Scientist: The binder covers a greasy patch on the ribosome maturation factor RimM from Bacteroidota, with acidic and polar groups around its rim. The chain shown may be only one domain. The target reads: MIRIGKIVAAHGLQGNVIINHIVGKSDWLKKDDVLFVELNKGSFIPYFVTGAKAANEEEYIVGVEDVDSVEAAKKLVGKQVYVKDDILSDHSEDSPLMWIGFKLVDKTKGGIGEIKDVVSTGAQWLATLDYEGREVLIPLIDQLILDVNTRNKYIRMDLPEGLLDI
The binder, a 68-residue minibinder, starts as: NFKKYKSKKITAEDVLEMAKDFEEIYLKIYERIKKGKKINGFSPEKLLKIFEVYPRVLRYLFDRVLKQ

A model of the two together, with the target as the first chain:
């Protein structure tokens, strides 16, 4: 399962929640998707999405089945939200969220390390990883990506010289 | 599964799109600073790194446009 964000508030009288998320792009969450909420450490409870609407670039207003009051929604505030890997696949496995844990390989420098996280800046996705003891940020844009191998879990890229020194 | 990404030809439109993305990042940061709000998921150190990363990539893409 992949962490996508956190419930930050209850919203409205019908038990909707506001999720602060790292996915970035609008319309990735839709009716009948399943969200897993970590209610207690290691205890992940599935909730079926009944409706979702982007409130802004970082927040979704989400309704889930069986959460239909302000009181019920407030109990979820502060909880982490996860999805299964396959829910982010829209008939493909090239979503940047699916690439967390993949090995990043540069055309010139070879193996760089494992992608620790991906974050959205709105229109772009940034991979974060530890390279030689430093956190490096790498834009996951088509112009720098040579290929993606989901079976062997690696991404081969053509990175600018000096990018990994930042 | 295996997915091969496309031709190595970089267009001026690709560079423009990247420049627009960088501008959007700055505007988002500016608006939150103006309102006295923190920027979720981004420490000041990470934001400064973004301001170094994006120009480096922009330069790289533009160099390829000029040399193709």
């Amino acid at each position: 399962m992949i962490r996508i964000g956190k419930i930050v508030a209850a919203h409205g009288l019908q038990g909707n929640v506001i999720i602060n998320h790292i996915v970035g792009k609008s319309d990735w969450l839709k009716k009948d998707d399943v969200l897993f909420v970590e209610l207690n450490k290691g205890s992940f409870i599935p909730y079926f999405v009944t409706g979702a609407k982007a409130a802004n670039e970082e927040e979704y207003i989400v309704g889930v089945e069986d959460v239909d009051s302000v009181e019920a929604a407030k109990k979820l505030v502060g909880k982490q939200v996860y999805v299964k890997d396959d829910i982010l696949s829209d008939h493909s496995e090239d979503s940047p969220l699916m690439w967390i844990g993949f090995k990043l390989v540069d055309k010139t420098k070879g193996g760089i390390g494992e992608i620790k996280d991906v974050v959205s800046t709105g229109a772009q996705w940034l991979a974060t990883l530890d390279y030689e003891g430093r956190e490096v940020l790498i834009p996951l844009i088509d112009q720098l990506i040579l290929d993606v191998n989901t079976r062997n879990k690696y991404i081969r890229m053509d990175l600018p010289e000096g990018l990994l020194d930042i | 599964n295996f997915k091969k990404y496309k031709s190595k030809k970089i267009t001026a439109e690709d560079v423009l799109e990247m420049a627009k993305d960088f501008e959007e990042i700055y505007l988002k940061i500016y608006e939150r600073i103006k309102k006295g709000k923190k920027i979720n998921g981004f420490s000041p150190e990470k934001l400064l790194k973004i301001f170094e990363v994006y120009p480096r990539v922009l330069r790289y893409l533009f160099d390829r446009v000029l040399k193709q």
What holds them together?

Colleague: Two binder helices do most of the work. On helix 1, M18 lies on the target's P139 and I141, and I25 on its T121. On helix 2, I50, V53 and V57 cover the target's L126, P139, L144, L163 and I166. Charged pairs sit at the rim: the binder's R32 with the target's E58, K46 with E135, R64 with D158. All of this, structures and outcomes alike, is computed rather than measured, so real binding could turn out differently.

Scientist: First mutant: R32→K, V57→F and R64→L. R32 and R64 hold those salt bridges, and V57 touches the target's P139 and L144. Does it gain or lose affinity?

Colleague: It loses affinity, by a wide margin, in the predictions. The incumbent stays the starting design. The model finds no settled placement, so there are no new contacts to read. Losing R64's charge opposite D158 may hurt, but the three edits can't be separated.

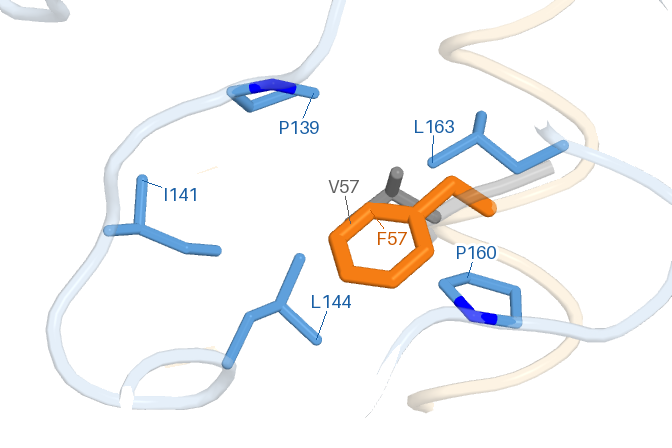
V57→F, with the old side chain gray, the new one orange, and the target's P139, I141, L144, P160 and L163 blue. In every panel, a dashed line is a polar contact in that particular model; a bond that most other predictions lack is treated as absent in the text.

Scientist: Next, K4→L, F42→M, K49→R and L61→D. K4 only grazes the target's L146, and F42 rests on V119. K49 hydrogen-bonds to the backbone of E135 and I166, and L61 brushes I141, Q143 and L144. What's your verdict?

Colleague: Unfavourable: predicted binding falls far below the incumbent, which stays. Again no placement can be trusted. L61→D puts a negative charge near greasy residues, a plausible culprit among four.

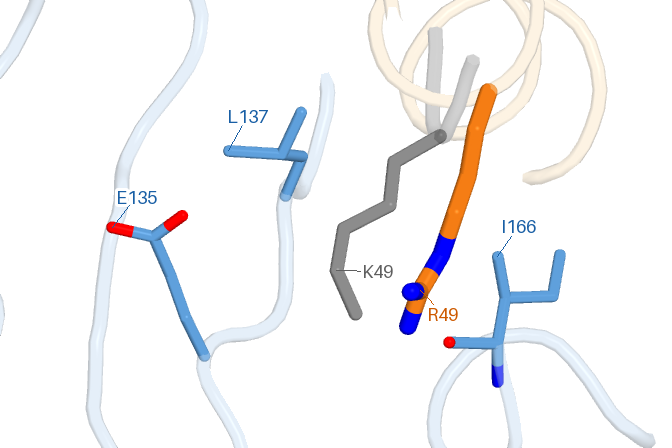
K49→R beside the target's E135, L137 and I166.

Scientist: Now M18→L with R56→L. M18 touches P139 and I141; R56 lies on P160 and G162 and hydrogen-bonds to the backbone of E161 and G162. Which way does affinity shift?

Colleague: Neither direction; predicted affinity is about the same, and the incumbent stays. L18 keeps I141 but leaves P139. L56 gives up the hydrogen bonds, keeps P160 and G162, and adds L163. Extra greasy contact may offset the lost polar ones.

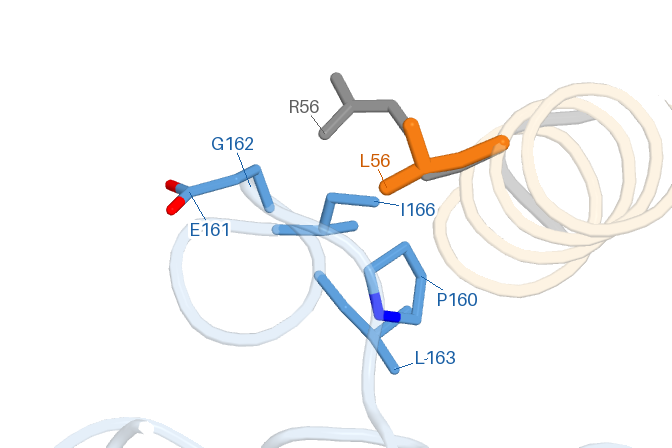
R56→L beside the target's P160, E161, G162, L163 and I166.

Scientist: Then I25→F, K38→E and K46→R. I25 sits on T121, K38 touches nothing steadily, and K46 pairs with E135 while lying on L137. The effect?

Colleague: Positive, as predicted. All three edits carry forward into a new incumbent. F25 still covers T121, R46 keeps both of K46's contacts, and E38 stays free. The larger aromatic at 25 may help, though nothing here isolates it.

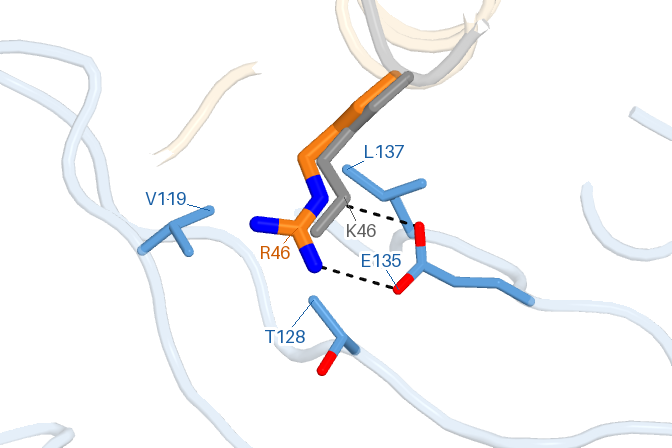
K46→R beside the target's V119, T128, E135 and L137.

Scientist: On that incumbent, G41→Q, I50→K and R64→Q. G41 has no steady contact, I50 lies on L126 and L137, and R64 pairs with D158. Can I order this without worrying about losing binding?

Colleague: No, binding is expected to drop a long way, so the incumbent stands. The binder shifts on the target. K50 pairs with D68 and touches T121 and L126, Q41's backbone hydrogen-bonds to S69, and Q64 holds nothing steadily. F25 also leaves T121. Putting a charge where I50 made greasy contact is a likely cost.

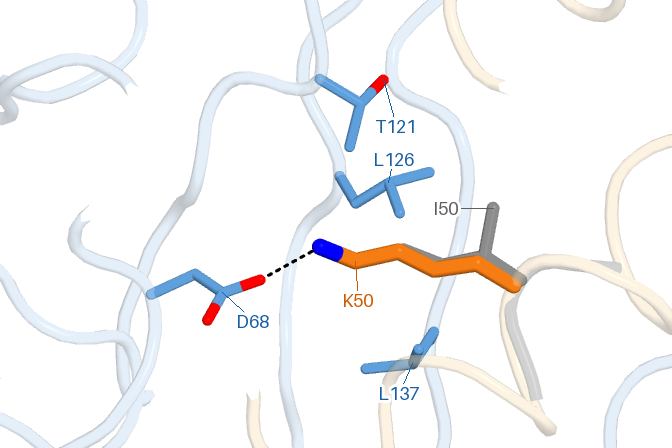
I50→K beside the target's D68, T121, L126 and L137.

Scientist: What about F25→I, R46→K and I50→S? The first two restore starting residues. F25 touches T121, R46 holds E135 and L137, and I50 lies on L126 and L137. How does binding shift, if at all?

Colleague: Downward, and far, by prediction; the incumbent remains. I25 reaches T121 and Q124, and K46 keeps E135 but loses L137. S50 merely grazes L137. A small polar serine probably can't replace isoleucine's greasy contact, though the other edits may contribute.

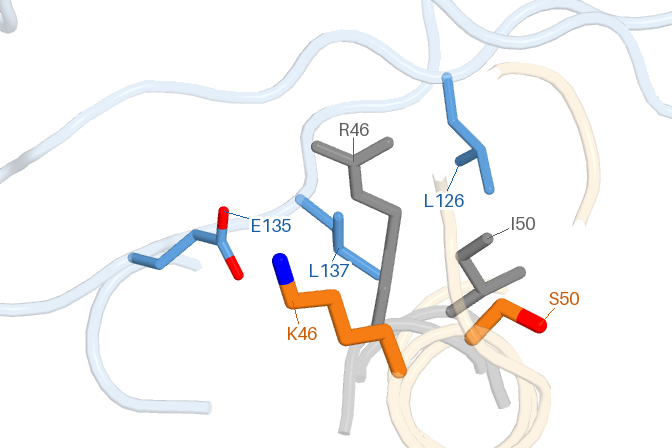
R46→K and I50→S beside the target's L126, E135 and L137.

Scientist: D14→Q and M18→L come next. D14 just reaches Q143, and M18 now touches I141. Gain or loss?

Colleague: A gain in predicted affinity, so both edits carry forward. Yet Q14 and L18 touch just what their predecessors did. Elsewhere V57 picks up L163 while a few other contacts vanish. The contacts don't really explain the improvement.

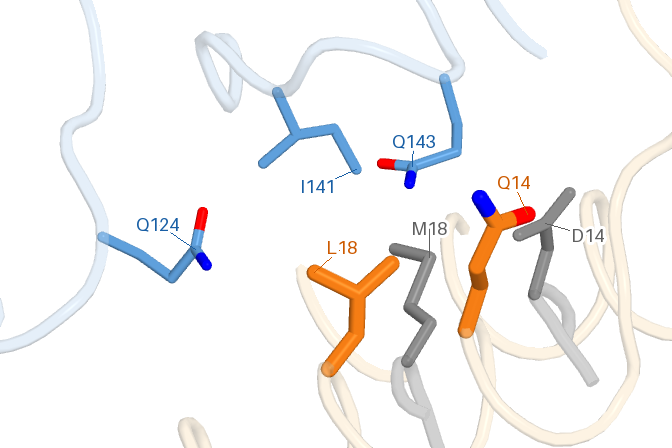
M18→L and D14→Q beside the target's Q124, I141 and Q143.

Scientist: L18→Q with Y60→W, then. L18 lies on I141. Y60 lies on L144, D158, L159 and P160 and hydrogen-bonds to D158. Your verdict?

Colleague: Unfavourable; the model puts binding plainly lower, and the incumbent holds. Q18 gains hydrogen bonds to Q124 and Q143 and still touches I141. W60 keeps L144, D158 and P160 but loses the hydrogen bond. Either the polar group beside I141 or that lost bond could be to blame.

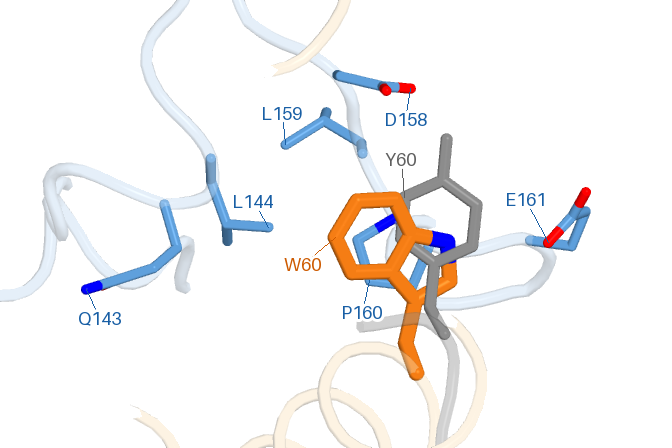
Y60→W beside the target's Q143, L144, D158, L159, P160 and E161.

Scientist: D21→R and R32→N? D21 touches A123 and Q124, with a hydrogen bond to Q124. R32 has no steady partner in this incumbent. Which direction?

Colleague: Neither; affinity is predicted to be about unchanged, and the incumbent stays. R21 keeps both neighbours but drops the hydrogen bond, and N32 touches nothing steadily. This edge seems to tolerate a change of charge.

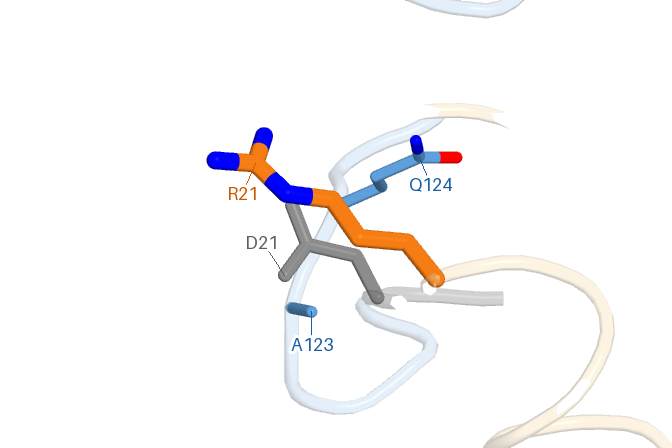
D21→R beside the target's A123 and Q124.

Scientist: Next, K6→R, F22→V, R56→H and Y60→W. K6 and F22 touch nothing steadily. R56 lies on P160 and L163 and hydrogen-bonds to the backbone of E161, and Y60 has the contacts you just described. In a word?

Colleague: Positive, on the model's reckoning; all four edits carry forward. H56 keeps the E161 bond and covers G162, L163 and I166. W60 again keeps L144, D158 and P160. R6 grazes L146, V22 stays free, and K8 gains hydrogen bonds to the backbone of D142 and I145. H56's added contact with I166 may help, but the credit is shared. W60 was also in the mutant with Q18, so it evidently needn't be harmful.

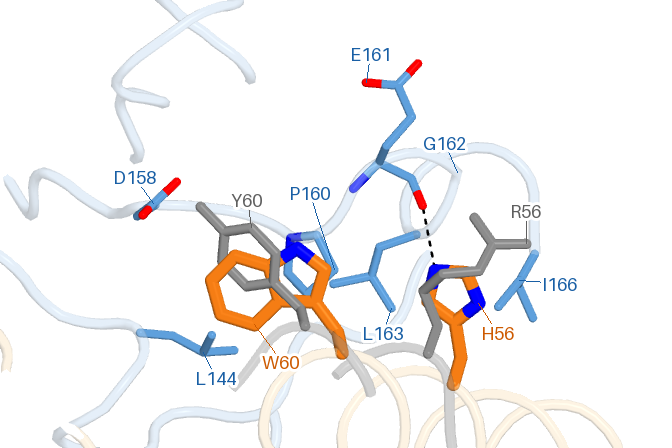
R56→H and Y60→W beside the target's L144, D158, P160, E161, G162, L163 and I166.

Scientist: Can I order F2→Y, K3→N and W60→Y without losing binding? F2 has no steady contact, K3 grazes D147, and W60 lies on L144, D158 and P160.

Colleague: Yes, binding should hold about steady, by prediction, though the incumbent isn't replaced. Y60 recovers the hydrogen bond to D158 and keeps L144 and P160; Y2 and N3 touch nothing steadily. Tyrosine's polar group may make up for tryptophan's larger surface.

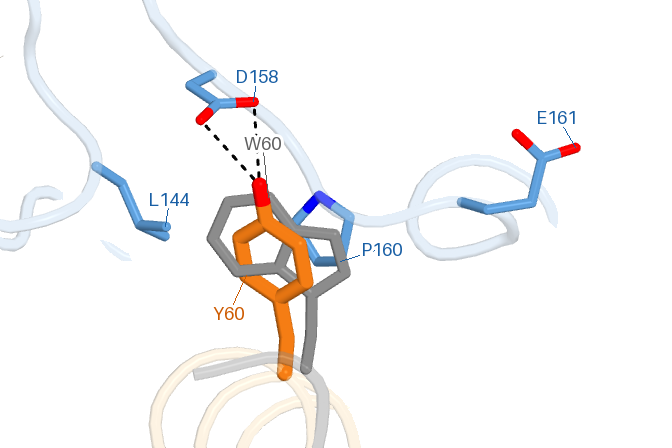
W60→Y beside the target's L144, D158, P160 and E161.

Scientist: And L18→R, R32→K, V57→I and L61→Y? L18 lies on Q124 and I141, R32 pairs with E58 again, V57 touches P139, and L61 touches Q143. How does binding shift?

Colleague: Sharply downward in the predictions, leaving the incumbent in place. No placement is reliable enough to show new contacts. A charged arginine beside I141 is one likely problem, but four edits came together.

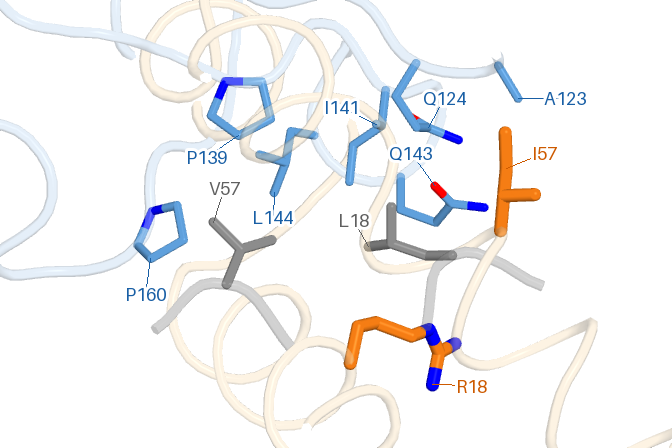
V57→I and L18→R beside the target's A123, Q124, P139, I141, Q143, L144 and P160.

Scientist: Try R6→S, F42→V and L61→K. R6 grazes L146, F42 covers V119 and T121, and L61 touches Q143. Gain or loss?

Colleague: A large predicted loss; the incumbent stays. The model can't place this mutant either. V42 offers less greasy surface than phenylalanine, and K61 adds a charge, so either could matter.

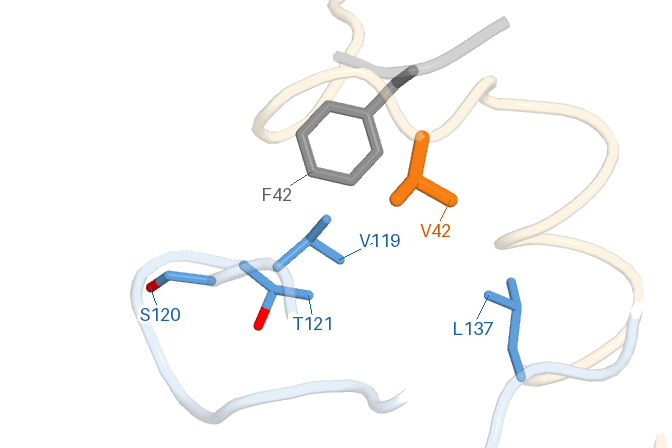
F42→V beside the target's V119, S120, T121 and L137.

Scientist: I39→P with L61→M? I39 has no steady contact, and L61 touches Q143. Your verdict?

Colleague: Neutral; predicted binding is about flat, and the incumbent stays. M61 still touches Q143, and P39 remains free. K8 loses its backbone hydrogen bonds and R32 its salt bridge with E58, without a clear penalty. Methionine is greasy like leucine, which may be why it passes at 61.

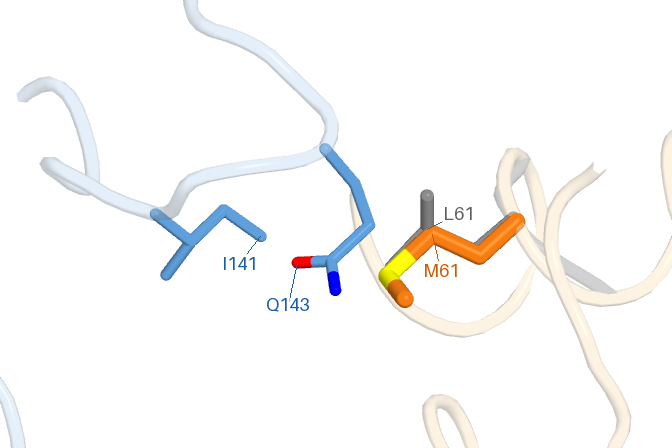
L61→M beside the target's I141 and Q143.

Scientist: Now I10→V, F25→T, K49→N and E52→Y. I10 touches Q143, F25 touches T121, and E52 touches I166. K49 hydrogen-bonds to the backbone of E135 and lies on L137, with the target's like-charged R134 close by. Which direction?

Colleague: Downward, with a large predicted drop; the incumbent stands. V10 and Y52 keep their neighbours, and T25 even gains a hydrogen bond to T121. N49 keeps L137 but loses the bond to E135. That loss may matter, as may the smaller side chain at 25.

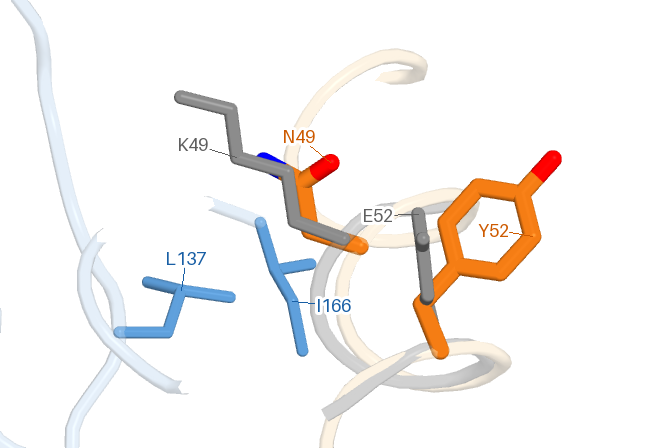
K49→N and E52→Y beside the target's L137 and I166.

Scientist: And F25→D with L61→R? F25 covers T121, and L61 touches Q143. In a word?

Colleague: Negative, and strongly so, by prediction. The incumbent survives, and no settled placement emerges. Both edits swap a greasy side chain for a charged one, which probably suits neither spot.

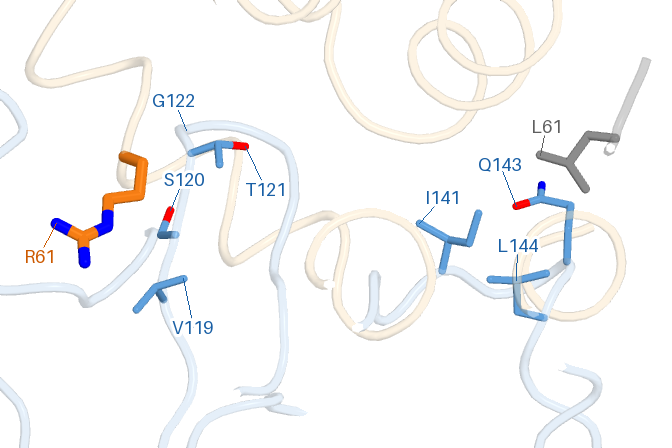
L61→R beside the target's V119, S120, T121, G122, I141, Q143 and L144.

Scientist: So which design is best overall?

Colleague: The mutant that brought in R6, V22, H56 and W60, on top of Q14, L18, F25, E38 and R46. It is predicted to bind far better than the start. Its sequence is: NFKKYRSKKITAEQVLELAKDVEEFYLKIYERIKKGKEINGFSPERLLKIFEVYPHVLRWLFDRVLKQ

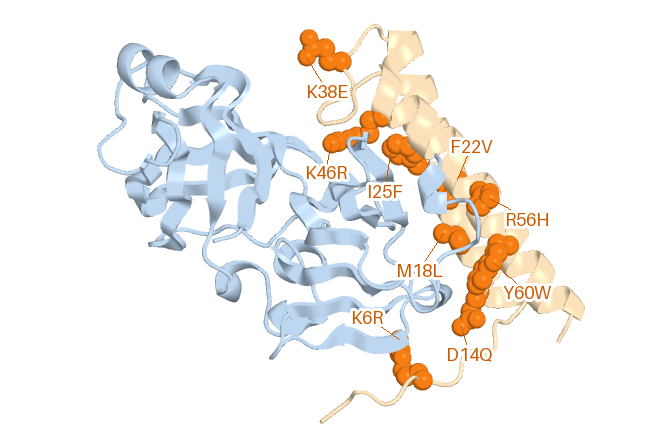
The whole final complex, with the target pale blue, the binder pale orange, and the side chains that differ from the start as orange spheres.

Scientist: What does this target want from a binder, then?

Colleague: No edit was tried alone, so these are leanings in the predictions, not rules.

The predictions favor greasy side chains through the middle: leucine at 18 against the target's I141, isoleucine at 50 against L126 and L137, and valine at 57 against P139. They favor phenylalanine at 25 over T121 and at 42 over V119 and T121. At 61, leucine or methionine passes, while every mutant with aspartate, lysine, arginine or tyrosine there falls far behind.

At the rim, they favor arginine at 46 for E135 and at 64 for D158, and lysine at 49 for the backbone of E135. Position 60 takes tryptophan or tyrosine against L144 and P160. Position 56 is flexible: histidine sits in the best design, and leucine in place of arginine costs little. Positions 21 and 32 look forgiving too, although lysine at 32 appears only in mutants that fail badly.

What to avoid is charged or small polar groups at 18, 25, 50 and 61, and loss of the positive charge at 64. Even greasy swaps deserve caution: phenylalanine or isoleucine at 57, and methionine or valine at 42, appear only in mutants predicted to be far worse, always alongside other edits.